Scientist: How does a small helical binder grip a surface that mixes greasy side chains with charged ones, when burying the first pays and burying the second can cost? The target is a transcription factor from Seminavis robusta, possibly just one domain of it.

Target: MSNPSRAQEPAIRLPPTISLCIDAQRQRFPGLLHMVLSRASSGIDPDTEAIVSFQDHGRAFRIHNQEQFCERVLPVLFLEAMSWNDFLEQLRRFGFRRLTNAGPDQGAFYHLHFSHHQPQLAEHIVYNETEIAPLDRPGPNLALIHPTP

Starting binder: MSEELEKRIKEFLKALKEDDEALEFILKQAEKIDIDELAEILFDYLEGIDPEAEKYLPEYKEFAKRIAKRIINAVKLFGKDALEKAKEFLKV

In silico complex, binder last:
């Protein structure tokens, strides 16, 4: 560890250029989320699986432990400091829904292009800054796609 | 000015992503040290690649802390796979 002679750290405002770099990195979010979920659902990482995992059919995911997700996962997904509500807004801006369907997928997060079995589709999930739908909405009946044995 | 800082931060991320030896060292340290300690290592790396680093010192310190937090949490999540995955979350 070096001993630099620089002054005590001052109060730092985020300059606009750092904000723009953070915004460019934001588009990486869907792919990074998929990487984390694939790890969590691989069977080799039960600690992460206890925090977040794909549903059995692979077309939606569930956050099991909100506090641990915010502490351990969000810093990997975003360079910005994120609260839970900030994260929900990001999901909404990327076009995810929190399913209101009655049944096993209620409360799980869904996007048409977010599939465990088709990771390349995540590249098509884009951030919308303007007109967006509410987060809590019904979606397709996912229980019929890949029923668990 | 703001355009110049953005260029420099992109050069930092690209340099780190492409420097396997530095990245392996940083990931190994991330297993052992906290965020503030890793941020110091990243900041020293940034100073080494940018001869005009003094102009952006507060910004570079803040950015180094954010990257350090990401790296430490990525090492916790990905374990031995962290090197392979690290290049994905350093893409610009």

Colleague: It has to cover the nonpolar parts while leaving polar groups a partner or access to water. Every structure and binding outcome here is a computer prediction, not a measurement.

Scientist: Does the binder's Leu5Gln/Glu47Val mutant bind less well than the starting design?

Colleague: No, it is predicted to bind just as well. Gln5 only grazes the target's Thr17, where leucine rests, and Val47 gives up a faint contact with the target's Arg6. Neither contact seems important, and the starting design remains the current lead.

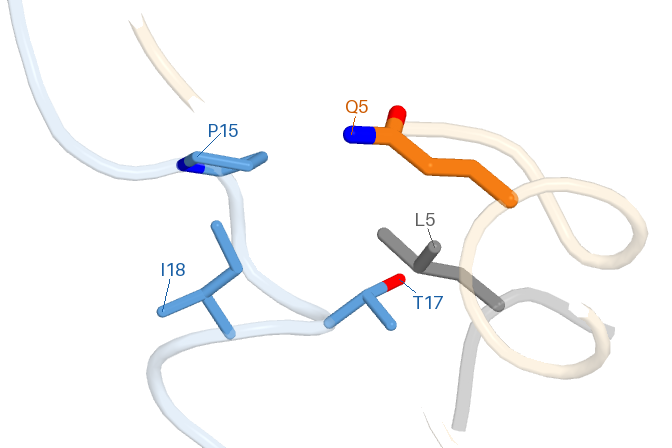
Leu5Gln near the target's Thr17, with the old side chain gray, the new one orange and target residues blue. In every panel, a dashed line is a polar contact in that particular model; a bond that most other predictions lack is treated as absent in the text.

Scientist: How does Arg70Lys/Lys76Ile compare with the current lead?

Colleague: It falls short in predicted affinity. Lys70 keeps arginine's hydrogen bond to the target's Val76 backbone but loses the one to its Gln25, and the binder settles differently. Binder position 76 has no lasting contact either way. Lysine's fewer donors may matter, though the mutations aren't separated.

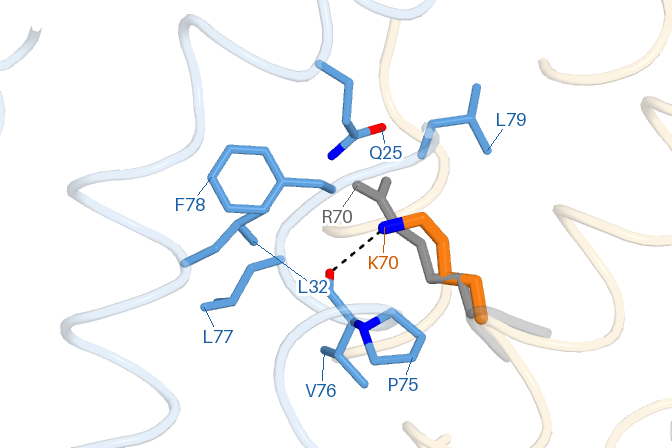
Arg70Lys beside the target's Gln25, Val76 and Leu79.

Scientist: What's the binding outcome of Leu57Ile/Glu88Asp?

Colleague: A predicted reduction. Asp88 retains glutamate's salt bridge to the target's Arg28 and its contact with Met35, while binder position 57 stays off the interface. Those contacts don't explain the loss.

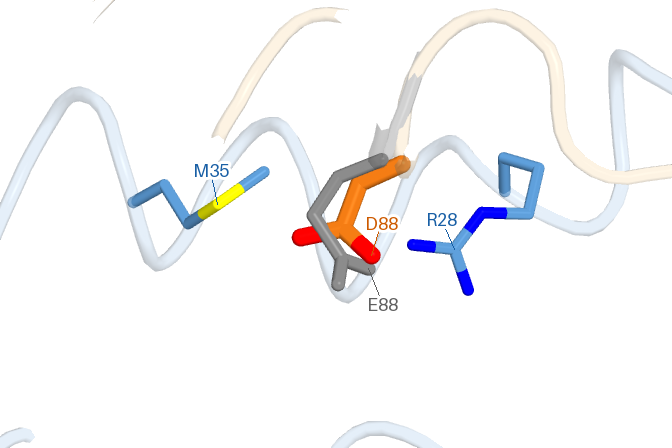
Glu88Asp with the target's Arg28 and Met35.

Scientist: How does binding shift, if at all, with Lys85Phe?

Colleague: It shifts upward in the model, making this the current lead. On the binder's fifth helix, lysine meets only the target's Met35, whereas phenylalanine also reaches Leu32, Val36 and Val76. An aromatic ring probably suits that greasy patch better than a charge does. Contacts with the target's Arg6, Glu9 and Ile12 disappear, as in all the earlier mutants, so they seem dispensable.

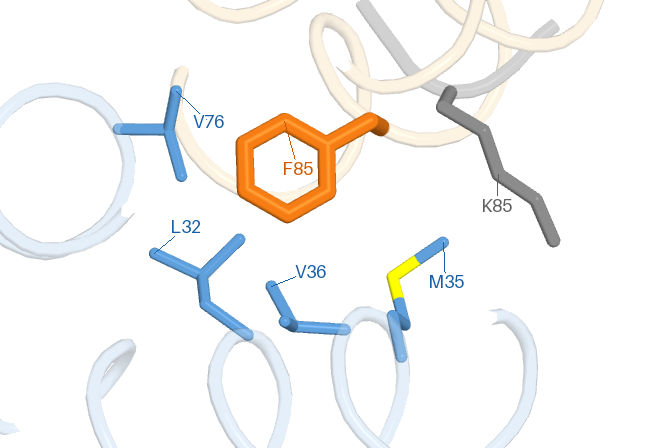
Lys85Phe among the target's Leu32, Met35, Val36 and Val76.

Scientist: Briefly, how does Leu77Gly/Phe78Asp change binding?

Colleague: It severely erodes predicted binding, and the model finds no reliable placement for the binder. In the current lead, Leu77 lies against the target's Val36, Thr48 and Val76, and Phe78 against its Val36 and Arg39. Stripping out both hydrophobic side chains plausibly removes an anchor.

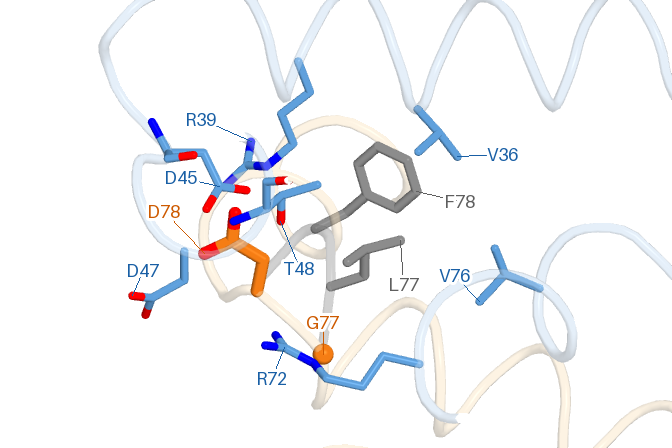
Leu77Gly/Phe78Asp laid onto the earlier design's pose, near the target's Val36, Arg39, Thr48 and Val76.

Scientist: Tell me plainly whether Phe78Arg helps or harms.

Colleague: It harms predicted binding greatly. Arg78 hydrogen-bonds to the backbone of the target's Arg39, but puts two positive charges together and abandons the target's Val36. This position appears to need an uncharged, hydrophobic side chain.

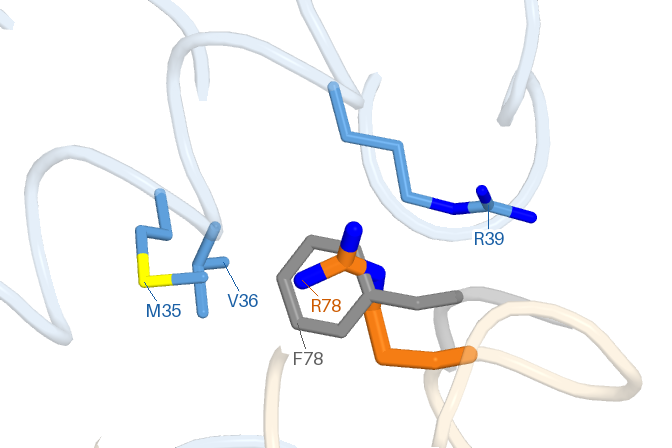
Phe78Arg beside the target's Val36 and Arg39.

Scientist: Does Glu88Trp/Phe89Thr bind less well than the current lead?

Colleague: Yes, less well, by prediction. Trp88 adds contact with the target's Gly31 but forfeits the salt bridge to its Arg28. Thr89 still meets the target's Leu32, with a much smaller side chain. Either change could be responsible.

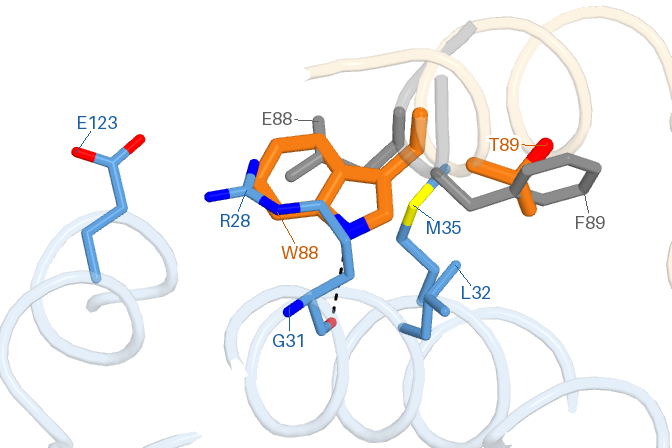
Glu88Trp/Phe89Thr near the target's Arg28, Gly31, Leu32 and Met35.

Scientist: How does Ile9Glu compare in affinity?

Colleague: It is expected to fall short. In the first helix, isoleucine brushes the target's Cys21, and glutamate brushes that and Leu20. A charge beside this nonpolar loop may be unwelcome, but such light contacts settle little.

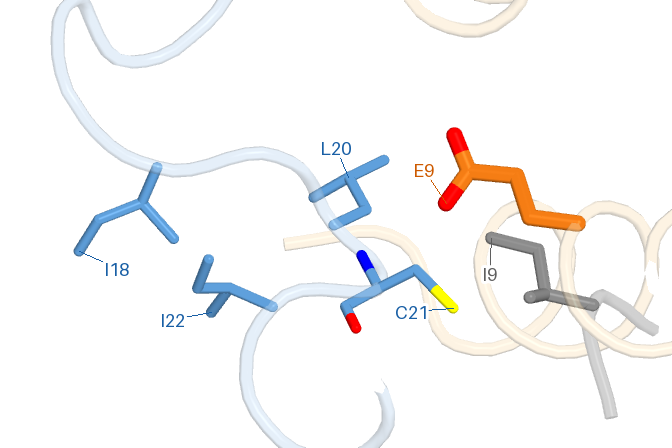
Ile9Glu near the target's Leu20 and Cys21.

Scientist: What's the outcome of Leu77Val?

Colleague: A large predicted reduction. Valine loses leucine's contacts with the target's Val36, Thr48 and Val76, touching Arg72 instead. Being hydrophobic is apparently not enough: valine is shorter, and its branching near the backbone suits a helix less well.

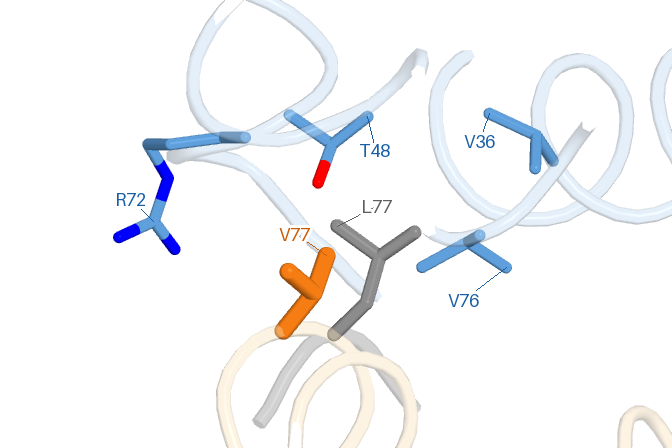
Leu77Val with the target's Val36, Thr48, Arg72 and Val76.

Scientist: Does binding shift with Leu13Met?

Colleague: Upward, in the prediction, so this becomes the current lead. Both side chains reach from the first helix to the target's Gln25. Flexible methionine may fit more comfortably, but no new contact accounts for the gain.

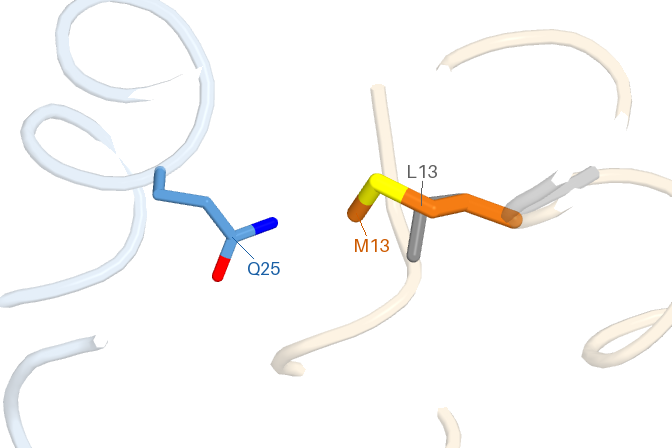
Leu13Met beside the target's Gln25.

Scientist: What does Phe43Tyr do?

Colleague: It leaves computed binding as is. Neither ring, on the third helix, keeps in touch with the target, so the added hydroxyl has no partner there. The current lead stands.

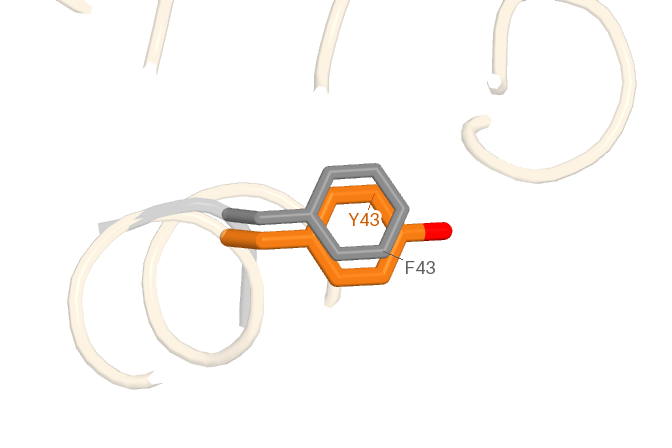
Phe43Tyr, with no target residue close enough to draw.

Scientist: Does Glu59Asp help or harm?

Colleague: Neither, really, in the model. Glutamate rests on the target's Thr17, while the shorter aspartate just skims its Ile18. This edge contact seems to count for little, and the mutation isn't kept.

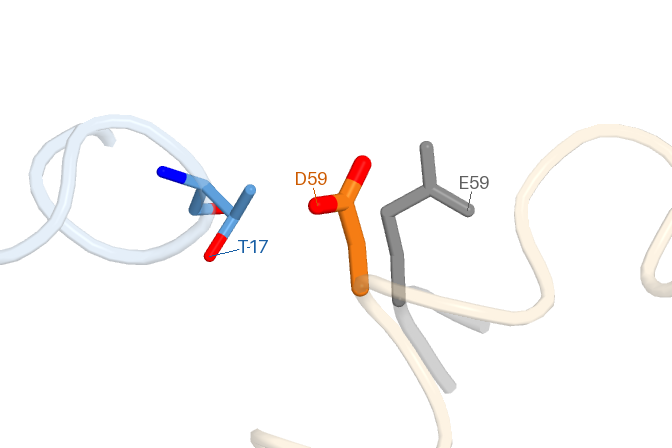
Glu59Asp near the target's Thr17.

Scientist: Does Arg70Phe/Phe89Lys bind less well than the current lead?

Colleague: No, it is predicted to bind better, and takes over as the current lead. Phe70 lies on the target's Val76, surrendering arginine's hydrogen bonds to its Gln25 and the backbone of its Val76 and Leu77. Lys89 keeps contact with the target's Leu32, reaches Leu79, and picks up bonds to that same Gln25 and Leu77 backbone. It may inherit arginine's polar role, though the credit belongs to the pair.

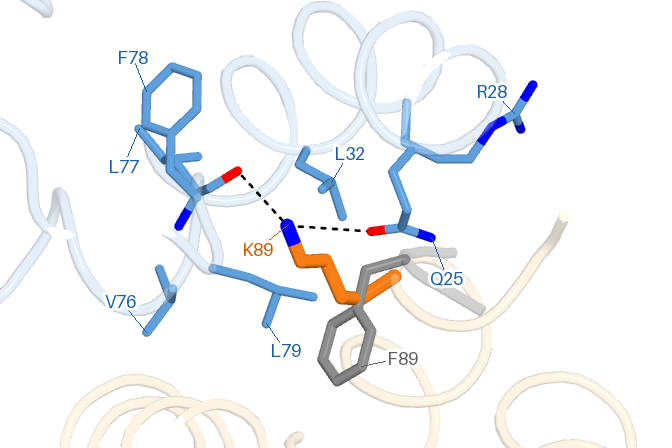
Phe89Lys among the target's Gln25, Leu32, Leu77 and Leu79.

Scientist: How does Ile9Leu/Lys89Arg measure up?

Colleague: Its predicted affinity falls short. Arg89 bonds to the backbone of the target's Val76 and Leu77 but loses lysine's hold on the target's Gln25. Leu9 drops a slight contact with the target's Ile18. Losing Gln25 is a plausible cause, but it isn't isolated.

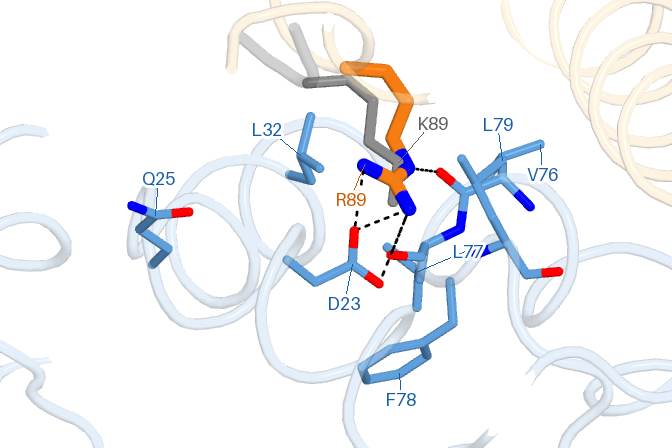
Lys89Arg near the target's Gln25, Val76 and Leu77.

Scientist: And the outcome of Phe70Asn?

Colleague: A steep reduction in predicted binding. Asparagine hydrogen-bonds to the backbone of the target's Pro75 and Val76, yet the ring's cover of Val76 goes, the binder moves, and its Phe85 leaves the target's Val36. The new bonds apparently cannot replace a large side chain's packing.

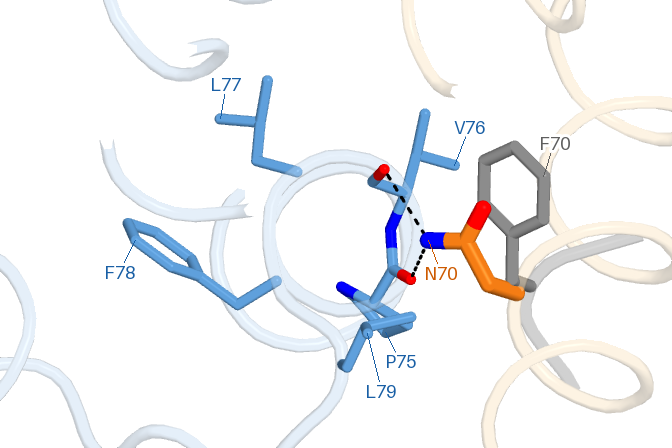
Phe70Asn beside the target's Pro75, Val76 and Leu79.

Scientist: Which way, if any, does binding shift with Leu57Tyr/Lys89Phe?

Colleague: Upward, as modelled, and both mutations are kept. The restored Phe89 loses lysine's side-chain hydrogen bonds but keeps a backbone bond to the target's Gln25, and nestles among its Leu32, Val76, Phe78 and Leu79. The binder repositions, bringing its Met1 and Glu62 against the target's Leu20. Filling a hydrophobic hollow may explain the gain, although Tyr57, off the interface, could act indirectly.

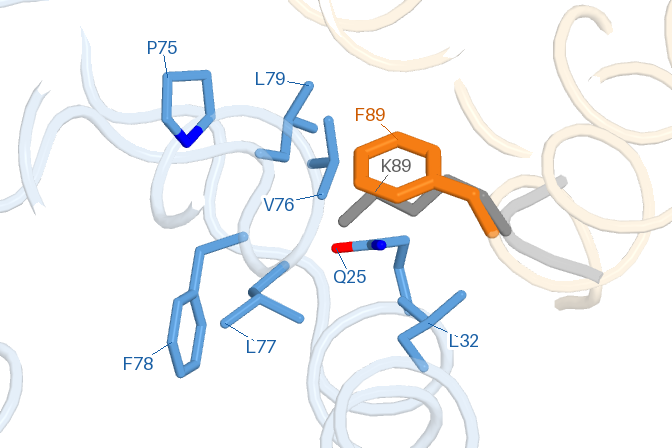
Lys89Phe among the target's Gln25, Leu32, Val76, Phe78 and Leu79.

Scientist: Which design is best overall?

Colleague: That one, which carries Leu13Met/Leu57Tyr/Arg70Phe/Lys85Phe relative to the start. It is predicted to bind far better, with a confidently modelled interface.

Final binder: MSEELEKRIKEFMKALKEDDEALEFILKQAEKIDIDELAEILFDYLEGIDPEAEKYYPEYKEFAKRIAKFIINAVKLFGKDALEFAKEFLKV

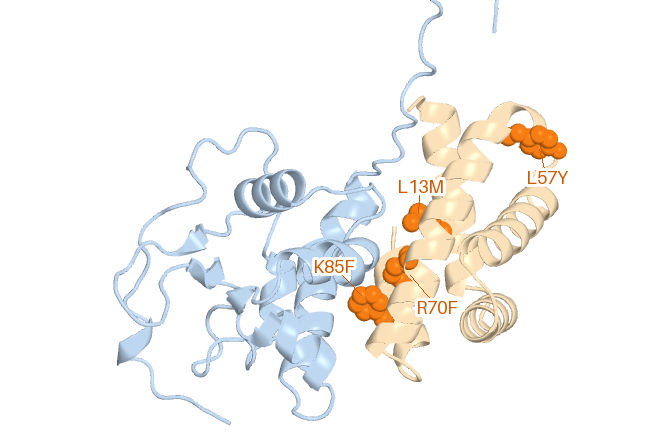
The final complex, with the target pale blue, the binder pale orange and side chains that differ from the start as orange spheres.

Scientist: So what does this target want from a binder?

Colleague: The predictions favor large hydrophobic side chains from the fourth and fifth helices over the target's Leu32, Met35, Val36 and Val76. That means leucine at binder position 77 and phenylalanine at 70, 78 and 85, with phenylalanine at 89 supported only alongside another mutation. Methionine is preferred to leucine at 13. At the rim, the binder's Asp81, Glu88 and Arg66 pair with the target's Arg39, Arg28 and Glu80, though no mutant isolates those salt bridges. Binder positions 5, 43, 47 and 59 tolerate the changes tried. Avoid shortening Leu77, placing a positive charge at 78 or glutamate at 9, and trading Phe70's ring for a small polar side chain, even one that adds hydrogen bonds.